# A nanobody against a bacterial ubiquinone-binding protein

The target was a ubiquinone-binding protein from Pseudomonadota, possibly a single domain of it.

Target sequence: MPVIRRSALLALPVHRVFAVVSDVRRYPEFLPWCRDATVLEEDADQLVAELSLDARGIHQRFTTRNVMLPNERIELHLVSGPFRTFEGAWHFKRLGDDEGCRVELDLHFELAGARALIGRAFFRVLTEAADQMVDAFCRRAVELHGR

The site comprised a strand near the N-terminus, the loop after it, the neighbouring strands and the C-terminal helix. The binder was a 126-residue nanobody, numbered sequentially along its chain, as was the target.

Starting binder: DVQLVESGGGLVQAGGSLRVSCAASGRTRRIAEMGWFRQAPGKEREFVAAILFLERGTYYADSVKGRFTISRDSAKNTVYLQMNSLKPEDTAVYYCAAGGIGYVEGPYSPKTFQYWGQGTQVTVSS

In silico complex, binder last:
């Protein structure tokens, strides 16, 4: 069962990078695998969002609870979806005098075993999407704030 | 924006050494990574080496590991590529590249870098 760990460094203040990653409603604008993102519940430190994944003929939805520690961490907890387990976190570290940011995604998931045929195709799509997520968010952050 | 100027290319005999440098100017505070690519006649531009600006990290193509060393002088916004034990196969135009995202262990392709120099010719005679 794979553990996805990807990191990158940006010459941007941590709060700008955190804002891009925390803004789930904008995910369809720049994540090619994300068809739609709907925020179901939201308060100061948490949100619950349903993501519609649409890639390579795979159409799946899953819902996470995102727990925010501002400018430090976003925890990803499964609410519903075709997973036995789904846990992850974004980590953000201020570099220097807030001139840079290290961003890292740790993601661990296990698909429901009784449905392995559907899960294998979805597993491949999700693994590929996860491998590209740090790059996609970093490119978005540079696009929006890298002037 | 960001301007990159390479220097130090030239002709050297096989087994010899050469150092090329790249000076960055303009909006250099936006640089998270710099690197070197090379292009031999009739071939695609290929990755040689990269160095992170915001944390320690250097990365090399397998074909140059142990022979080439990338380093930087942050006070001068300059990156160096020390090339030792040069082979005729190292003959190419060497391009300096810079980007706003520092990738930890890749991927390293021309598409990951936004700013490019004009290139400097390195020729290794047999």
């Amino acid at each position: 069962m794979p553990v996805i760990r990807r990191s990158a460094l940006l010459a941007l203040p941590v709060h700008r990078v955190f804002a891009v990653v925390s803004d789930v409603r904008r995910y369809p604008e720049f994540l090619p695998w994300c068809r739609d993102a709907t925020v179901l519940e939201e308060d100061a430190d948490q949100l619950v969002a349903e993501l519609s994944l649409d890639a390579r003929g795979i159409h799946q939805r899953f819902t996470t609870r995102n727990v925010m520690l501002p400018n430090e961490r976003i925890e990803l907890h499964l609410v519903s979806g075709p997973f036995r387990t789904f846990e992850g976190a974004w980590h953000f570290k201020r570099l220097g005098d807030d001139e840079g940011c290290r961003v890292e995604l740790d993601l661990h998931f296990e698909l429901a075993g009784a449905r392995a045929l559907i899960g294998r195709a979805f597993f491949r799509v999700l693994t590929e999407a996860a491998d590209q997520m740090v790059d996609a968010f970093c490119r978005r952050a540079v696009e929006l704030h890298g002037r | 924006d960001v301007q990159l100027v390479e220097s130090g290319g030239g002709l050297v005999q096989a087994g010899g050494s050469l150092r090329v440098s790249c000076a960055a100017s303009g909006r250099t505070r936006r640089i998270a990574e710099m690197g070197w690519f090379r292009q031999a006649p009739g071939k695609e531009r290929e990755f040689v080496a990269a160095i992170l600006f915001l944390e320690r990290g250097t990365y090399y193509a397998d074909s140059v590991k142990g022979r080439f060393t990338i380093s930087r002088d942050s006070a001068k916004n300059t990156v160096y590529l020390q090339m030792n034990s040069l082979k005729p196969e190292d003959t190419a135009v060497y391009y300096c590249a810079a980007g706003g995202i520092g990738y930890v262990e890749g991927p390293y392709s021309p598409k990951t870098f936004q700013y490019w120099g004009q290139g400097t010719q390195v020729t290794v005679s047999s």

All structures and binding effects described here came from computation rather than experiment. Each mutant was built from and compared with the template, the best design up to that point.

## CDR1 and CDR2 at the rim

The first substitution, R29M, replaced a CDR1 arginine that formed a salt bridge with target E99. The mutant was expected to be a much weaker binder. It could not be placed reliably on the target, so its contacts were unknown, though losing the positive charge was a plausible cause.

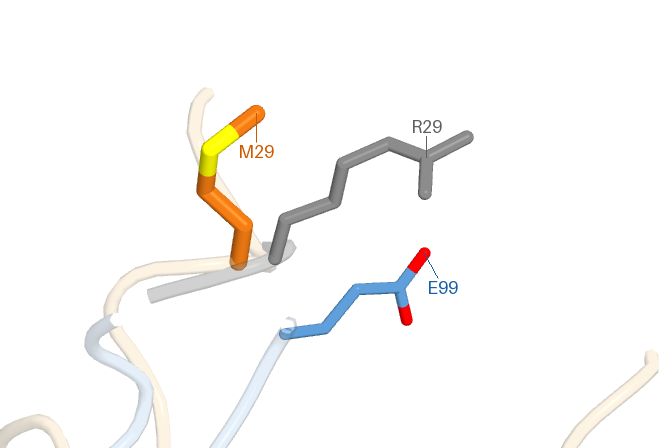
R29M laid onto the earlier design's pose near target E99, with the old side chain gray, the new one orange and target residues blue. Dashes in these pictures mark polar contacts in a single prediction; the text counts only contacts that most of the models share.

F53L changed a CDR2 residue with no consistent contact to the target. A much stronger binder was predicted, and it became the template. L53 made no lasting contact either, but binder E105 gained hydrogen bonds to target S7, including its backbone. The effect was presumably indirect, perhaps through the way the loops settled.

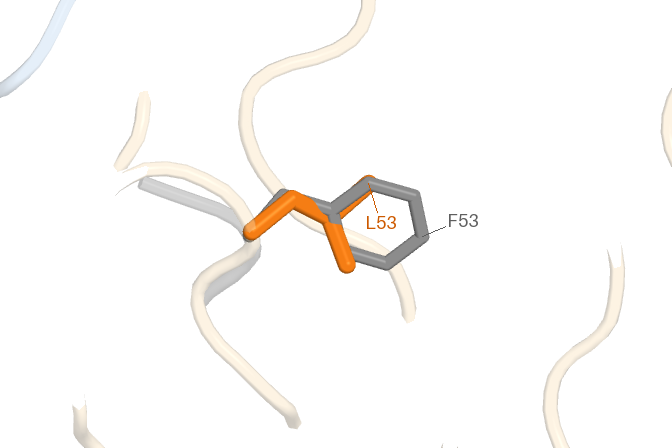
F53L, with no target residue close enough to be drawn.

In R30L/G102V, the old arginine had lain against target L12 and G146 and hydrogen-bonded to the backbone of R147, while the glycine had paired backbone to backbone with target L9. This mutant was expected to be a stronger binder and was carried forward. L30 only grazed target A11 and G146, whereas V102 kept the backbone bond and added side-chain contact with L9. Valine suits an extended strand and may have helped, though the two substitutions were not separated.

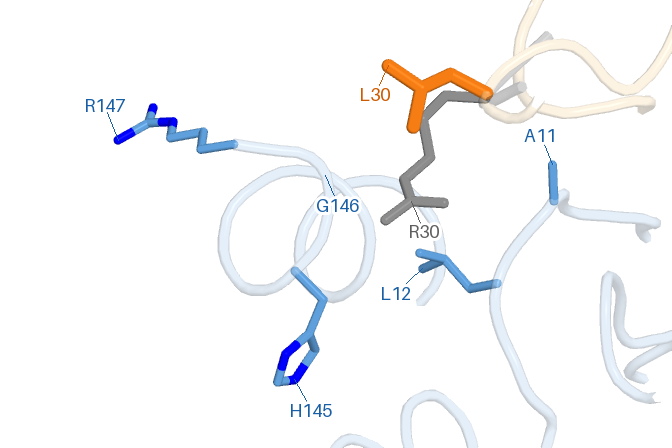
R30L beside target A11, L12, G146 and R147.

## Between the strand and the helix

A32N/G100S altered two small binder residues: A32 rested on target L10, and G100 brushed target L9, L10 and A11. The prediction was for a far weaker binder. N32 hydrogen-bonded to the backbone of L9 and S100 reached target V142, but binder L54 lost target L10, L95 and G100. Polar groups in this leucine-rich area may have disturbed the hydrophobic packing.

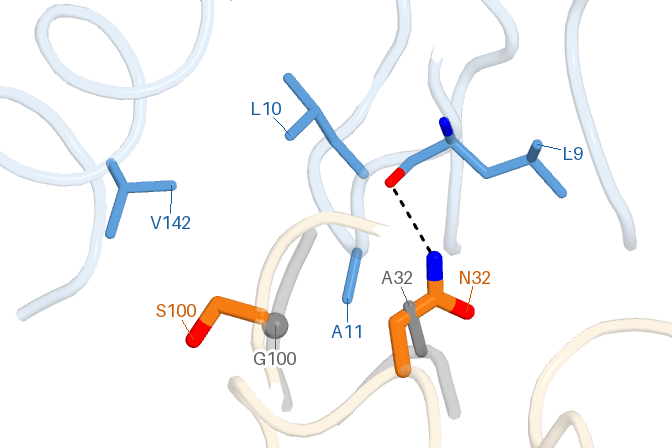
A32N/G100S among target L9, L10, A11 and V142.

I101V/Y103R addressed the target helix, where I101 sat on C138, R139 and V142, and Y103 hydrogen-bonded to D135. This pair was expected to weaken binding greatly. R103 formed a salt bridge with D135, while the shorter V101 touched target L10 and C138 but no longer R139 or V142. An exposed salt bridge competes with water and may not have repaid the lost packing.

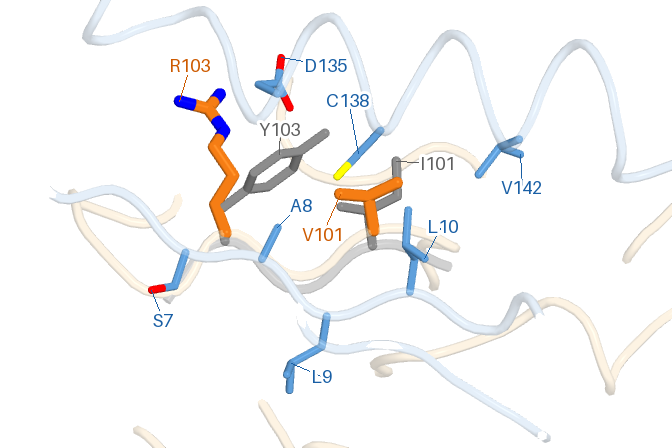
I101V/Y103R near target L10, D135, C138 and V142.

R29L/I101Y replaced the same helix-facing isoleucine, along with an arginine that now only skimmed target A11. The mutant was expected to be a far weaker binder. L29 still skimmed A11; Y101 contacted target L10, D135, C138 and R139 and hydrogen-bonded to D135, but missed V142. The ring may have fitted poorly, or the missing charge at position 29 may have mattered again.

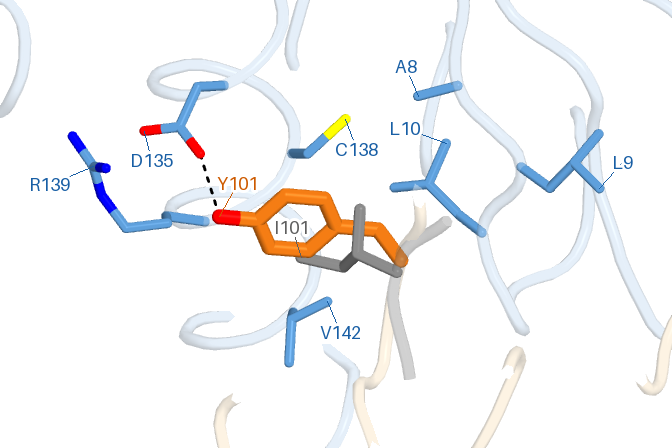
I101Y near target L10, D135, C138, R139 and V142.

## The strand and its neighbours

E55D shortened a CDR2 glutamate that lay on target L9 and formed a salt bridge with target R102. The model pointed to a weaker binder. D55 lost the bridge and hardly reached L9. Since the charge was unchanged, this single substitution suggested that side-chain length mattered.

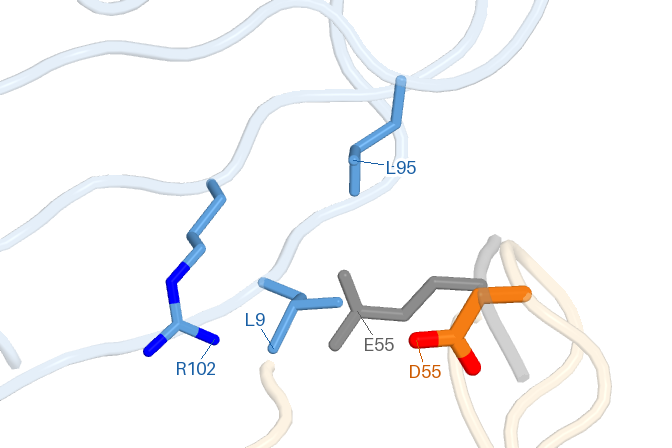
E55D with target L9, L95 and R102.

Before A32Q/V104I, the alanine had touched target L10, and the valine had rested on target S7 and paired with its backbone. A much weaker binder was expected. I104 kept the pairing and reached target L9, and Q32 also lay on L9, but binder L54 lost target L10, A11 and L95. As with asparagine, a larger polar residue at position 32 coincided with dislodging L54, which suggested crowding.

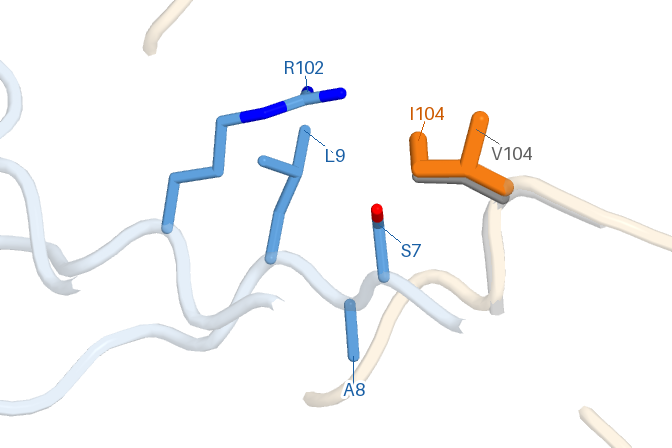
V104I beside target S7, A8 and L9.

L30Q/V104T made two binder side chains polar: L30, in light contact with target A11 and G146, and V104, on target S7. Predicted binding was far weaker. Q30 stayed peripheral, and T104 added hydrogen bonds to S7 while binder E105 lost its packing there. Threonine resembles valine in shape, so the cost may have come from partly burying a hydroxyl.

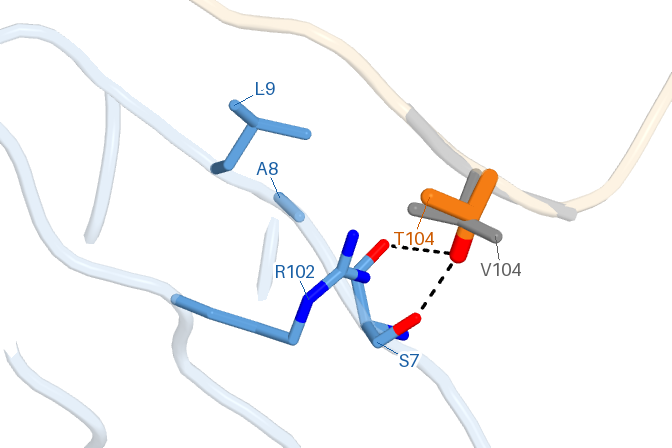
V104T beside target S7, A8 and L9.

L30F/V102Y put aromatic rings in place of that lightly engaged leucine and of the valine paired with target L9. The mutant was expected to bind about as well as the template, which was retained. F30 lay against target L12, G146 and R147, and Y102 kept both the backbone bond and the packing on L9. Both positions apparently had room for a ring, unless opposing effects cancelled.

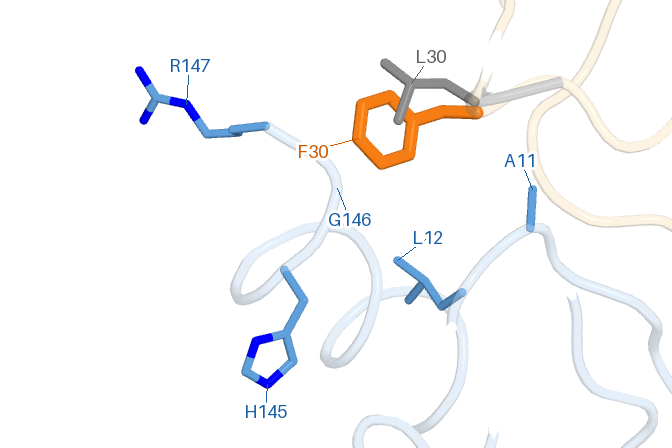
L30F near target L12, G146 and R147.

R29Y/V104H exchanged the arginine at the edge of target A11 and the valine on target S7. The expected result was a much weaker binder. Y29 made only glancing contacts. H104 hydrogen-bonded to S7 and spread over target A8 and L9, but binder E105 lost its packing on S7 and binder L54 lost target L10 and G100. Histidine may have displaced its neighbours, although position 29 had also lost its charge.

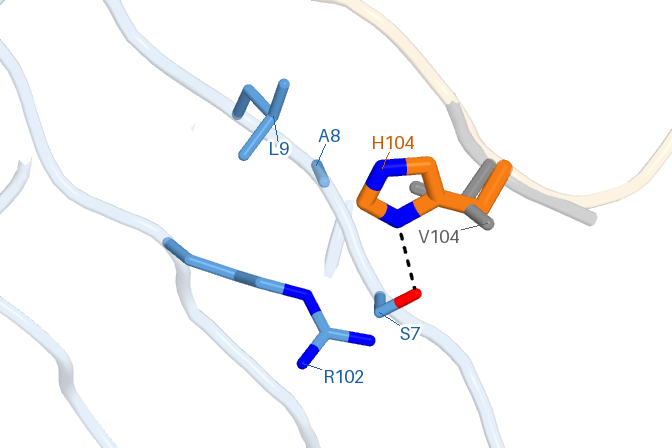
V104H beside target S7, A8 and L9.

In R27Y/E105L, the arginine had scarcely met target R147, whereas the glutamate had contacted target R6 and S7 and hydrogen-bonded to the latter. This mutant, too, was expected to be a far weaker binder. Y27 lay on R147 and bonded to its backbone, but L105 had no stable contact. Leucine's side chain cannot form hydrogen bonds, so the loss at S7 was the likelier cause.

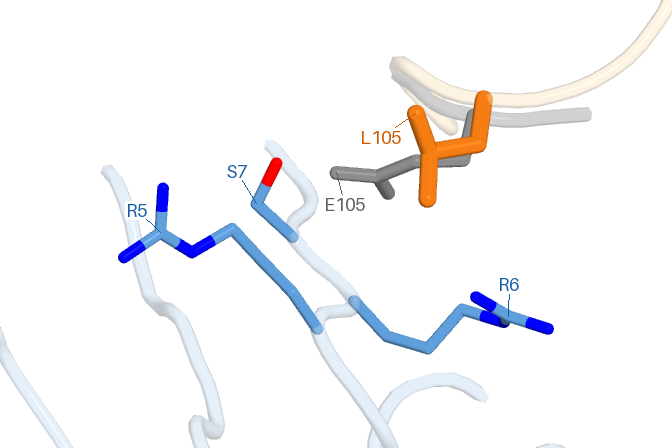
E105L near target R5, R6 and S7.

## CDR2 and CDR3 around the leucine patch

L52N/G100L replaced a binder leucine resting on target L9 and the binder glycine that brushed target L9, L10 and A11. The mutant was expected to be a stronger binder, and it became the template. N52 retained little contact with L9, and L100 lightly touched the same residues as the glycine, plus target V142. Binder L54 regained L9, and binder I101 traded V142 for L10. Leucine may have filled hydrophobic space, but these small shifts did not settle which substitution helped.

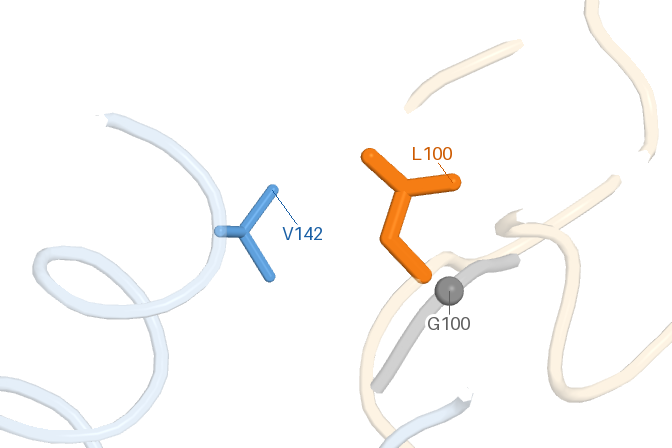
G100L next to target V142.

Y103F/E105W removed the tyrosine hydroxyl at target D135 and the glutamate at target R6 and S7. A weaker binder was predicted. F103 lay on target A8 and D135, and W105 on target R6, S7 and V134, but neither kept its predecessor's hydrogen bonding. Extra nonpolar surface seemed a poor exchange for those polar contacts.

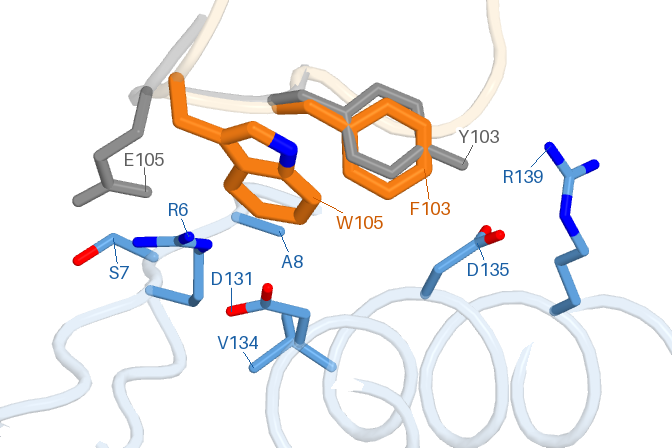
Y103F/E105W near target R6, S7, A8, V134 and D135.

L54V/Y103W changed the leucine spanning target L9, L10, A11 and L95, together with the tyrosine bonded to target D135. The pair was expected to give a weaker binder. V54 touched target A11, L95 and G100 but neither L9 nor L10. W103 covered target A8, V134 and D135 without a hydrogen bond. Either the shorter reach or the missing bond could have been responsible.

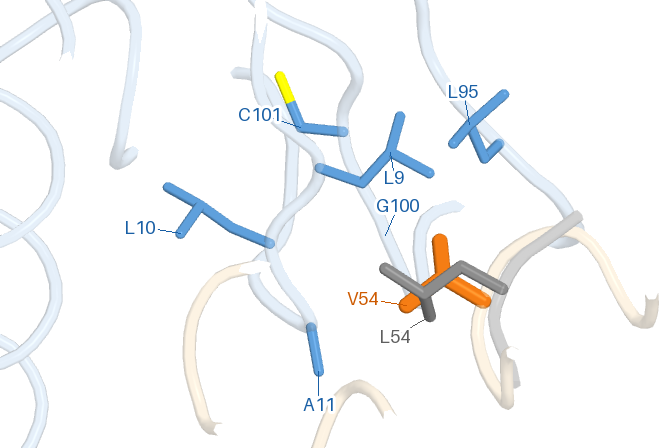
L54V among target L9, L10, A11, L95 and G100.

## The helix end and the strand edge

L30R/V102A restored arginine where leucine now rested on target L12 and G146, and trimmed the valine lying on target L9. Binding was expected to be weaker. R30 kept the leucine's contacts and hydrogen-bonded to the backbones of target A11 and R147. A102 kept only its backbone bond, and binder E105 lost its packing on target R6 and S7. This fitted the idea that position 102 benefited from a side chain large enough to cover L9.

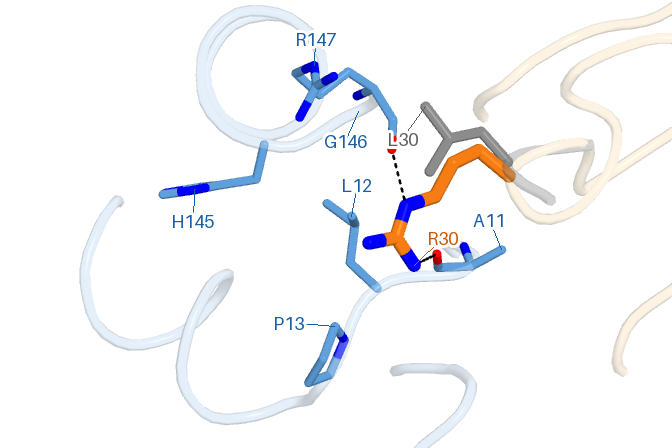
L30R near target A11, L12, G146 and R147.

R29K/L30Q replaced an arginine that grazed target A11, H145 and G146, and the leucine on target L12 and G146. The mutant was expected to be neither a stronger nor a weaker binder, and the template stayed. K29 and Q30 made only light contacts, with lysine preserving the charge. The apparent tolerance of glutamine pointed to V104T as the problem in L30Q/V104T, although the templates differed.

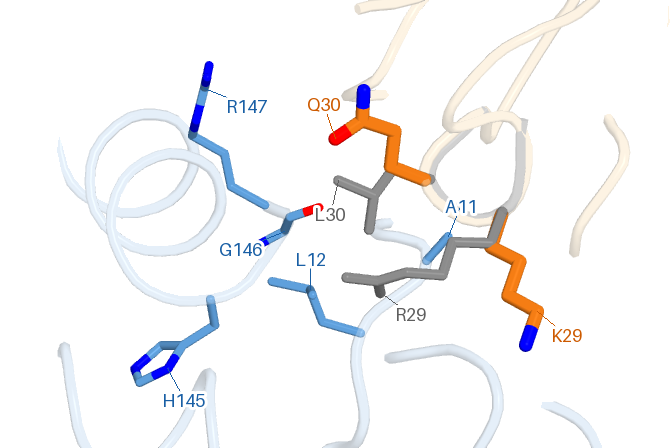
R29K/L30Q near target A11, L12, H145 and G146.

V104A/E105I changed the valine that paired with target S7 and touched target L9, and the glutamate that engaged target R6 and S7. It was expected to be a weaker binder. Neither new residue held a steady contact, and even the backbone bond at position 104 disappeared, suggesting that this end of CDR3 had peeled away from the strand.

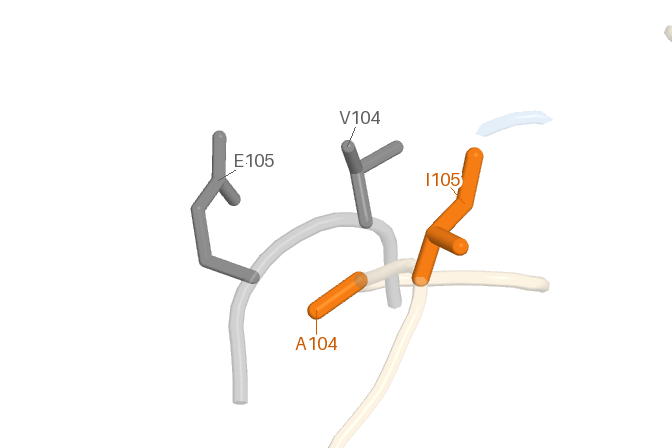
V104A/E105I, with the old binder laid onto the new pose and no target residue close enough to be drawn.

## The whole interface

The best design was the L52N/G100L mutant, carrying R30L/L52N/F53L/G100L/G102V relative to the start. It was expected to be a much stronger binder than the starting nanobody, and its interface was modelled with confidence.

Final binder: DVQLVESGGGLVQAGGSLRVSCAASGRTRLIAEMGWFRQAPGKEREFVAAINLLERGTYYADSVKGRFTISRDSAKNTVYLQMNSLKPEDTAVYYCAAGLIVYVEGPYSPKTFQYWGQGTQVTVSS

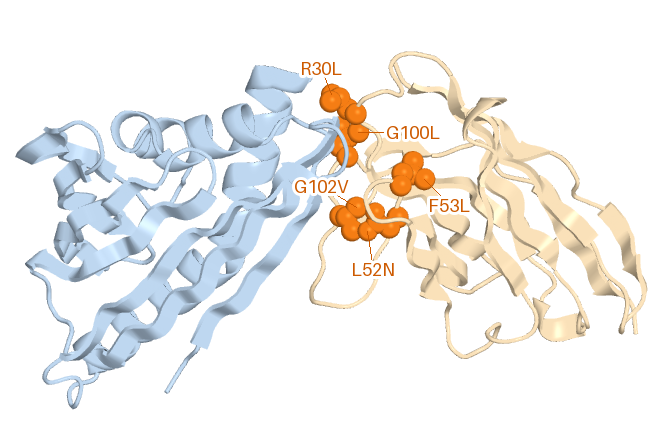
The final complex, with the target pale blue, the binder pale orange and side chains that differ from the start as orange spheres.

The predictions favored a CDR3 that paired with the target strand, through the backbones of binder positions 102 and 104 against target L9 and S7. Position 102 suited a side chain able to cover L9, such as valine or tyrosine, while no mutant that replaced V104 matched its template. Hydrophobic packing came from binder L54 on target L9, L10, A11 and L95, and from binder I101 between target L10 and the helix. The favored polar contacts, written binder first, were E55 with R102, Y103 with D135, and E105 with S7.

Away from these anchors, the predictions favored leucine over phenylalanine at binder position 53, asparagine at 52 together with leucine at 100, and a positive charge at 29, while position 30 seemed permissive. They argued against shortening E55, placing larger polar residues at 32, resizing I101, or making 104 polar or 105 hydrophobic, although most of these lessons rested on paired substitutions. New hydrogen bonds often appeared in mutants predicted to bind more weakly, so preserving the strand pairing and its surrounding packing looked like the better guide.